# Exploring an antibody interface with Q58428

The target is the protein with UniProt accession Q58428. The binder, an antibody Fv, starts at a site formed largely by loops, including a neighbouring lysine and histidine.

Target sequence: SGGKDINYIEVNYEIKKGSLFPPGFVDCNENISYNDEVVLIKDDTFLGIGRALMSGFEMKKAKHGALVNIRNVKS

Starting design: VH: QITLKESGPTLVKPTQTLTLTCSFSGFSLTTSGMGVGWIRQPPGKALEWLALIDWDDDKYHTTSLKTRLTISKDTSKNQVVLTMTNMDPVDTATYYCAREYSDSWSGSDAFDIWGQGTTVTVSS VL: ELVLTQPPSVSAAPGQKVTISCSGSSSNIESNYVSWYQQLPGTAPKLLIYDNNKRPSGIPDRFSGSKSGTSATLGITGLQTGDEADYYCGTWDSSKRAYVFGGGTELTVL

The predicted pose of the binder on its target:
């Protein structure tokens, strides 16, 4: 669907409020910019909302440091 | 049981190159999320992080020493090697290697298992 | 100058509580998880706290960690003479792309 044009970040685990780090990252929209609001998904399921701490391009290369500040988690 | 042990010369002269080997057992540096780092501590002073090498061969170095440090691994021998050029008396310290492990639940770059350390004296 | 600032020393009587602070910035403590290390005299450091407030197996619950903004705190209750050690905070600094340790805090149990 058109969901791939939004600021999505795909993760490999059930998230918690806090930070997303590289081991939990799978993929993202490369066009995300620092400080953008992002949606976190797993297996096409919405998990929550966060704020980008780097660009999507940088996220795909990062091995250390927080990628996203996770603000809200779907209950 | 997970162990790491540092080896190398204990005395070097100024301007020489120091080569230290970290030999480890009980884990593999091929496992995603694994890393081995080097930390030093001059006598009576604070810990100073030097370098880290990850399972996928990405390398990181403290900025102030980047041009002097090289880190590499031999995963078949369970070894990580640190090379530091142009040694100076201020580099006298105990050098530790330590394991770092992260998974999707933990984002901490914590060093959970440390070697005993090896003391290197740089004396003219 | 140190990236992470800790008090050089703290002291308290056996059985009492101490806290040790670690001050950093948005690129390290605020964004990333903080760890604490204990270094007993003459020994290698040992991981005491990871992910801000979690304890590895074997670390008693009288050791605790917390984080607020750009500061982290290690708490130790029920002080014992065996707790005399240097304590270091550590975390990843995203702007430097490097790990950083605090300057260390010497704990004396009087």

HC and LC mark the binder's heavy and light chains, and unmarked residues belong to the target. Numbering is sequential along each chain. Every structure and outcome here is computed, with nothing measured in a laboratory.

## Trial 1: HC D56E + HC G107L + LC N32I + LC Y33L + LC W92V

HC Asp56 pairs with Lys63, LC Asn32 hydrogen-bonds to the Ala66 backbone, and LC Trp92 covers His64 and Gly65. LC Tyr33 rests on Phe21, which HC Gly107 grazes. What happens when all five change?

Prediction: The design ranks lower than the start and has no reliable pose. Disturbing several contacts at once probably outweighs anything the aliphatic replacements offer.

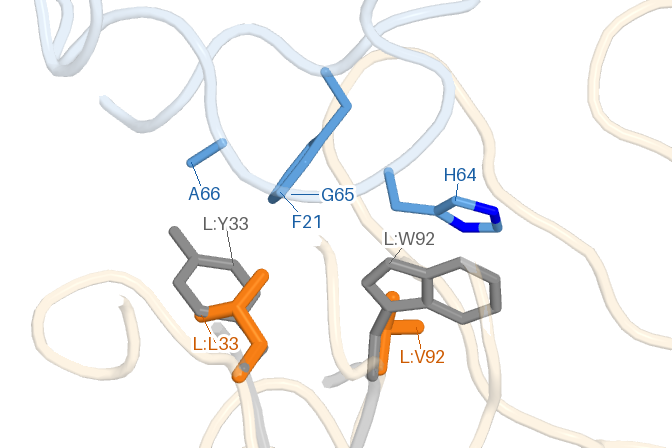
LC Y33L + LC W92V near Phe21, His64 and Gly65, with the old binder overlaid on the new pose, old side chains gray, new ones orange and target residues blue. Dashes in these pictures mark polar contacts in a single prediction; the text follows the consensus of the predictions, so the two can differ.

## Trial 2: HC D54Q + HC S106L + HC G107L + LC S31W + LC W92L

HC Asp54 hydrogen-bonds to His64, and LC Trp92 lies against it. HC Ser106, HC Gly107 and LC Ser31 make little or no contact. How does replacing them fare?

Prediction: This too comes out behind the start, with its placement uncertain. Both trials remove LC Trp92, suggesting its broad ring matters, though neither isolates it.

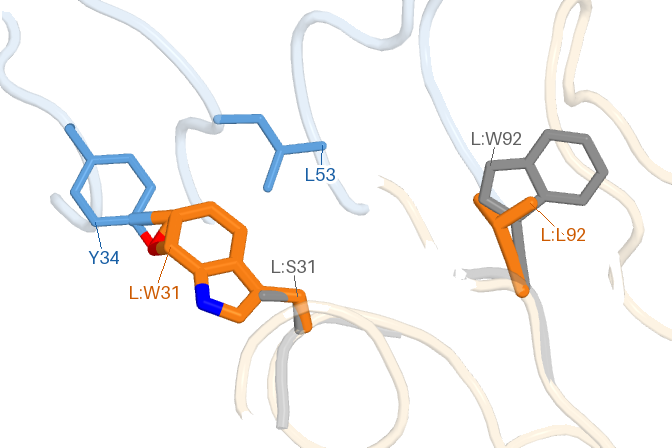
LC S31W + LC W92L near Tyr34 and Leu53, with the old binder overlaid on the new pose.

## Trial 3: HC L52H + HC S102Y + HC S104F + LC S31N + LC S95Y

HC Leu52 touches His64. In CDR-H3, HC Ser102 grazes Pro23 and HC Ser104 meets Tyr13. LC Ser31 brushes Ser19, Phe21 and Ala66, while LC Ser95 has no lasting partner. What do four rings and an amide do here?

Prediction: A large predicted gain makes this the running best, and the pose shifts. HC His52 still touches His64. HC Tyr102 lies against His64 and hydrogen-bonds to the Gly65 backbone, while HC Phe104 and HC Trp105 settle on Pro23. LC Asn31 hydrogen-bonds to Ser19 and touches Leu53 and Asn69, and LC Tyr95 meets Tyr34.

Elsewhere, LC Ser94 bonds to the Ala66 backbone and LC Arg97 meets Glu58, while HC Asp54 loses its His64 bond. Larger side chains plausibly fill gaps that serine cannot, but no single change can take the credit.

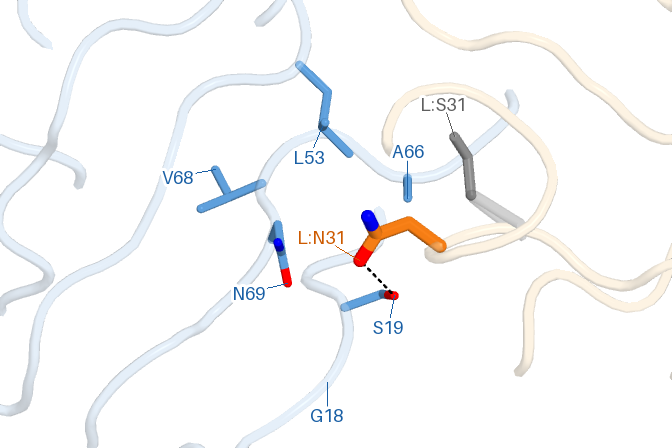
LC S31N beside Ser19, Leu53 and Asn69.

## Trial 4: HC H52L + HC W55Y + HC G107S

HC His52 contacts His64, HC Trp55 has no steady partner, and HC Gly107 skims Phe21. Do these positions matter?

Prediction: The design ranks level, so the running best stays. HC Ser107 leans on Phe21, HC Leu52 only grazes His64, and HC Tyr102 moves its backbone bond from Gly65 to Lys63. These exchanges may cancel.

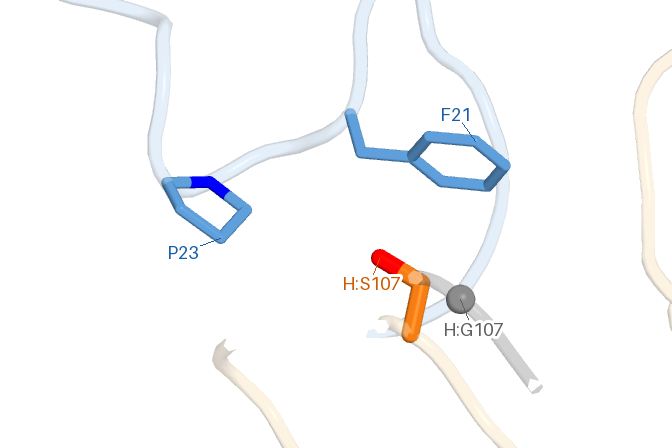
HC G107S beside Phe21 and Pro23.

## Trial 5: HC F104L + LC S94M + LC R97Q

HC Phe104 sits on Pro23. In CDR-L3, LC Ser94 bonds to the Ala66 backbone and LC Arg97 forms a salt bridge with Glu58. What follows from exchanging ring, hydroxyl and charge?

Prediction: The set is predicted to be harmful. LC Met94 rests on Gly65 and Ala66 without the bond, LC Gln97 leaves Glu58, and HC Leu104 scarcely reaches Pro23. Any of these losses could contribute.

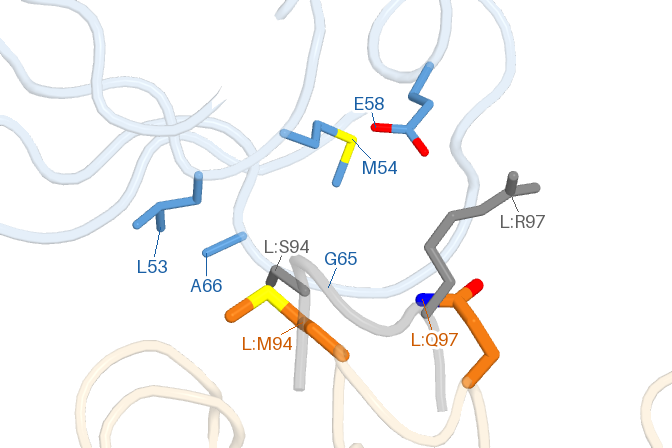
LC S94M + LC R97Q near Glu58, Gly65 and Ala66.

## Trial 6: HC Y102Q + LC N31T + LC W92Y + LC Y95D

HC Tyr102 and LC Trp92 engage His64 and Gly65, LC Asn31 bonds to Ser19, and LC Tyr95 touches Tyr34. How do smaller side chains compare?

Prediction: They come out far behind the running best, with no dependable pose. Reduced aromatic surface and altered hydrogen-bond geometry are likely causes.

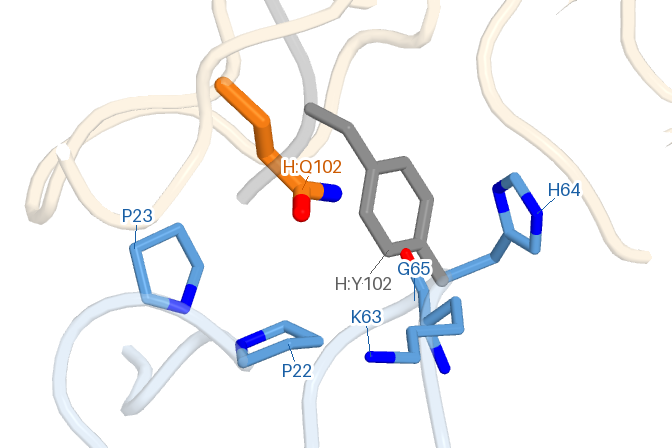
HC Y102Q near Pro23, His64 and Gly65, with the old binder overlaid on the new pose.

## Trial 7: HC H52L + HC W55Y + HC F104W + HC W105Y

HC Phe104 and HC Trp105 share Pro23. In CDR-H2, HC His52 touches His64 and HC Trp55 lacks steady contact. What does reshuffling the rings do?

Prediction: The design ranks higher and becomes the running best. HC Trp104 spans Pro22, Pro23 and Lys63, and HC Tyr105 keeps Pro23. HC Leu52 and HC Tyr55 make little or no contact and also appeared in the neutral trial 4. That points toward the CDR-H3 pair, whose flat faces suit proline rings.

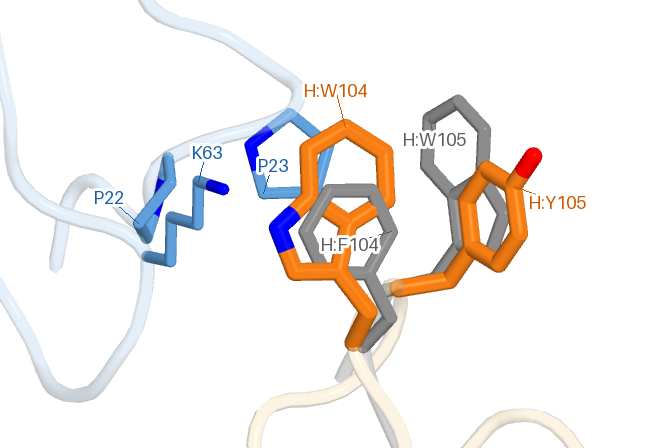
HC F104W + HC W105Y beside Pro22, Pro23 and Lys63.

## Trial 8: HC W104F + HC Y105W + HC D109H

HC Trp104 and HC Tyr105 cover the proline patch, and HC Asp109 hydrogen-bonds to His64. What if the earlier rings return and the acid becomes histidine?

Prediction: The set is predicted to be harmless but is not kept. HC Phe104 touches both prolines, HC Trp105 holds Pro23, and HC His109 merely brushes His64. A new bond from HC Tyr60 to His64 may compensate.

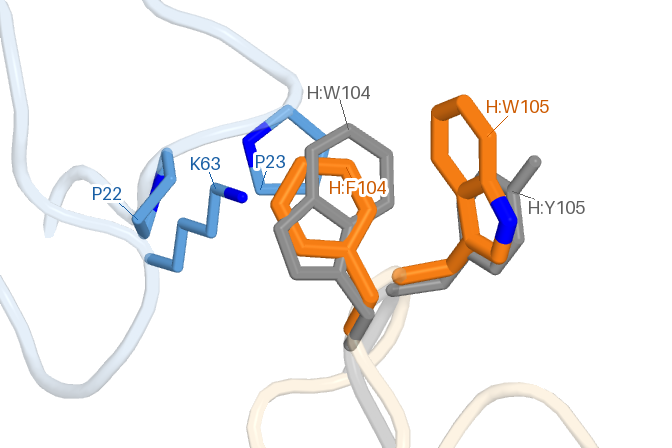
HC W104F + HC Y105W beside Pro22, Pro23 and Lys63.

## Trial 9: HC Y102W + HC W104Y + LC K96R

HC Tyr102 engages His64 and Gly65, HC Trp104 covers the prolines and Lys63, and LC Lys96 has no steady contact. Does it matter which ring goes where?

Prediction: The result is about even, leaving the running best in place. HC Trp102 lies against Lys63 and His64 without the Gly65 bond, HC Tyr104 keeps the same partners, and LC Arg96 stays free. Aromatic packing may offset the missing bond.

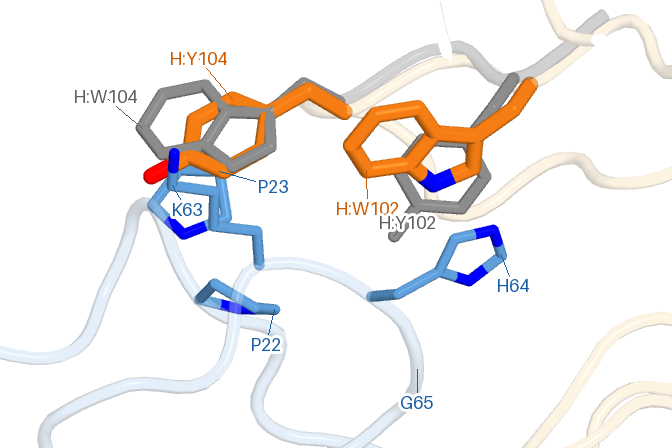
HC Y102W + HC W104Y near Pro22, Pro23, Lys63 and His64.

## Trial 10: HC W104Y + HC I113Y + LC K96R + LC A98G

HC Trp104 touches Pro22, Pro23 and Lys63, whereas HC Ile113, LC Lys96 and LC Ala98 have no lasting target partners. How does this combination rank?

Prediction: It comes out slightly ahead and becomes the running best. HC Tyr104 covers the same patch and the others remain unengaged, so the contacts do not explain the gain.

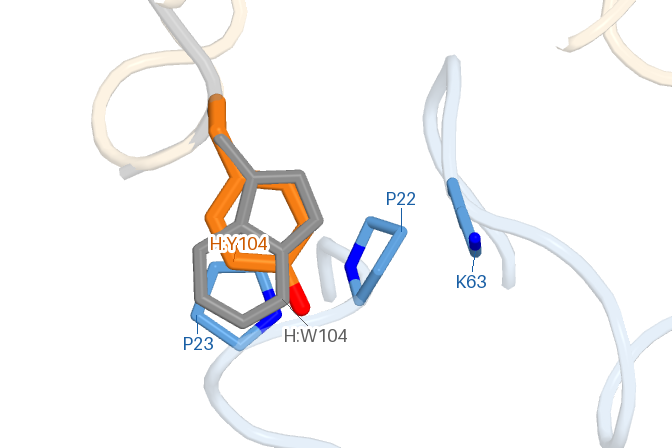
HC W104Y beside Pro22, Pro23 and Lys63.

## Trial 11: HC Y113I + LC Y99W

Neither HC Tyr113 nor LC Tyr99 steadily touches the target. Does changing them register?

Prediction: The ranking hardly moves, and the running best stands. Neither replacement makes lasting contact, which probably explains it.

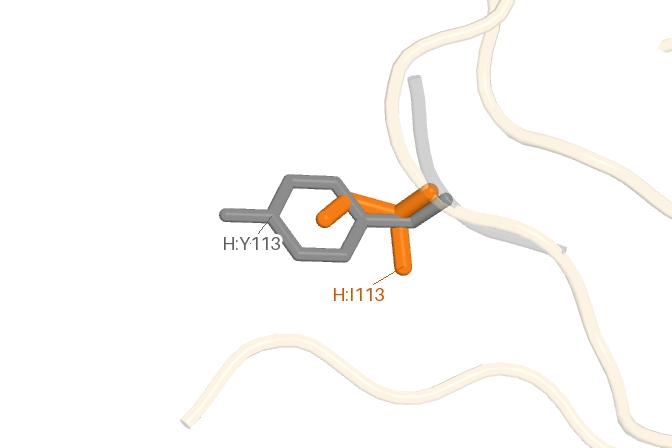
HC Y113I, with no target residue close enough to draw.

## Trial 12: HC Y104F + LC S94Y

HC Tyr104 covers the prolines and Lys63, and LC Ser94 bonds to the Ala66 backbone. What if one sheds a hydroxyl and the other takes on a ring?

Prediction: There is a large predicted loss, and no trustworthy pose. HC Phe104 is tolerated in trials 3 and 8, so suspicion falls on LC Tyr94, which may be too bulky beside the target backbone.

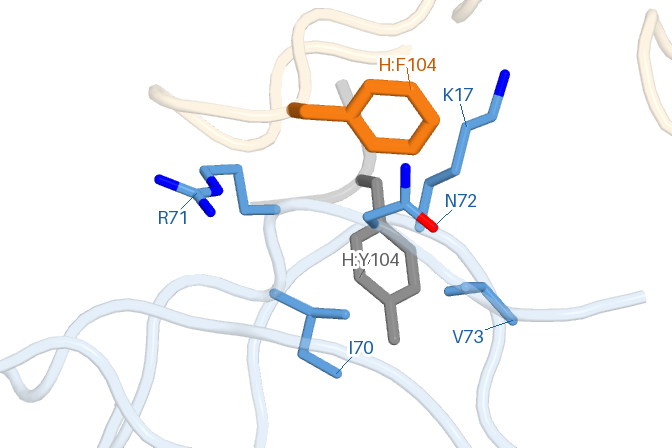
HC Y104F near Lys17, Arg71 and Asn72, with the old binder overlaid on the new pose.

## Trial 13: HC Y113I

HC Tyr113, at the end of CDR-H3, has no steady target contact. What does reverting it alone do?

Prediction: The change is predicted to be harmless, though it is not adopted. HC Ile113 is equally unengaged, suggesting this position contributes little to trial 10.

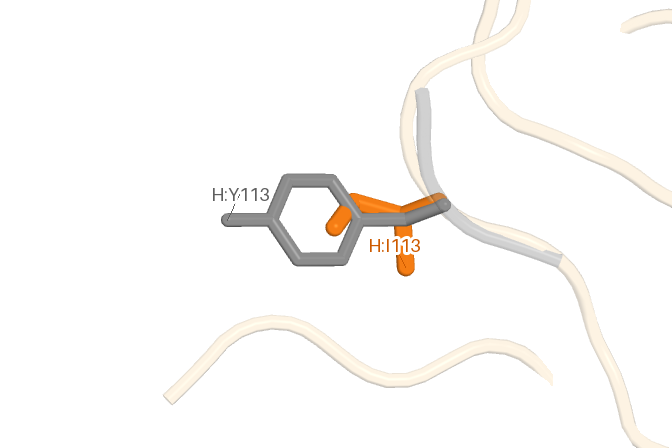
HC Y113I, with no target residue within drawing range.

## Trial 14: HC Y113I + LC E30D

HC Tyr113 has no target partner, and LC Glu30 in CDR-L1 grazes Asn69. What if the reversion comes with a shorter acid?

Prediction: The design ranks slightly lower. Since the reversion alone is neutral, LC E30D is the likelier cause. LC Asp30 still grazes Asn69, so the contacts offer no explanation.

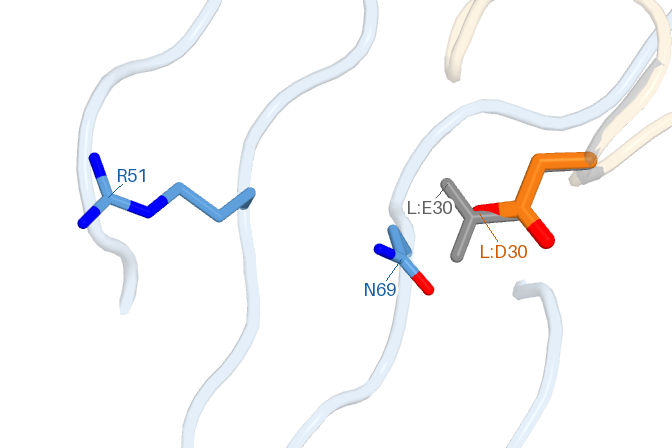
LC E30D near Arg51 and Asn69.

## Which design ranks highest overall?

The trial 10 design does, far ahead of the start in the prediction. It carries HC W55Y + HC S102Y + HC S104Y + HC W105Y + HC I113Y + LC S31N + LC S95Y + LC K96R + LC A98G.

Final design: VH: QITLKESGPTLVKPTQTLTLTCSFSGFSLTTSGMGVGWIRQPPGKALEWLALIDYDDDKYHTTSLKTRLTISKDTSKNQVVLTMTNMDPVDTATYYCAREYYDYYSGSDAFDYWGQGTTVTVSS VL: ELVLTQPPSVSAAPGQKVTISCSGSSSNIENNYVSWYQQLPGTAPKLLIYDNNKRPSGIPDRFSGSKSGTSATLGITGLQTGDEADYYCGTWDSYRRGYVFGGGTELTVL

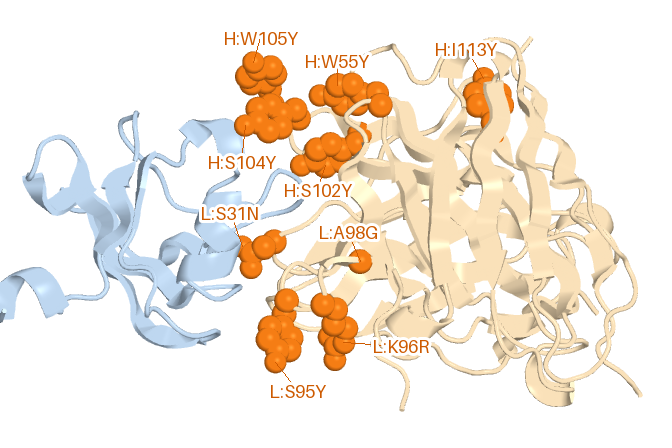
The final complex, with the target pale blue, the binder pale orange and side chains that differ from the start as orange spheres.

## What does this target want from a binder?

The predictions favor aromatic rings at HC 102 against His64, and at HC 104 and HC 105 over the prolines, with some freedom in ring type. LC Trp92 and HC Tyr60 also flank His64, while LC Tyr95 meets Tyr34.

Around these rings, they favor compact hydrogen-bonding residues: LC Asn31 for Ser19, and LC Asn32 and LC Ser94 for the Ala66 backbone. Opposite charges complete the modelled interface, with HC Asp56 and HC Asp58 facing Lys63 and LC Arg97 facing Glu58.

Although the evidence comes from grouped changes, the predictions argue against bulk at LC 94, shrinking LC Trp92, neutralizing LC Arg97, and trading the contacting rings for non-aromatic side chains.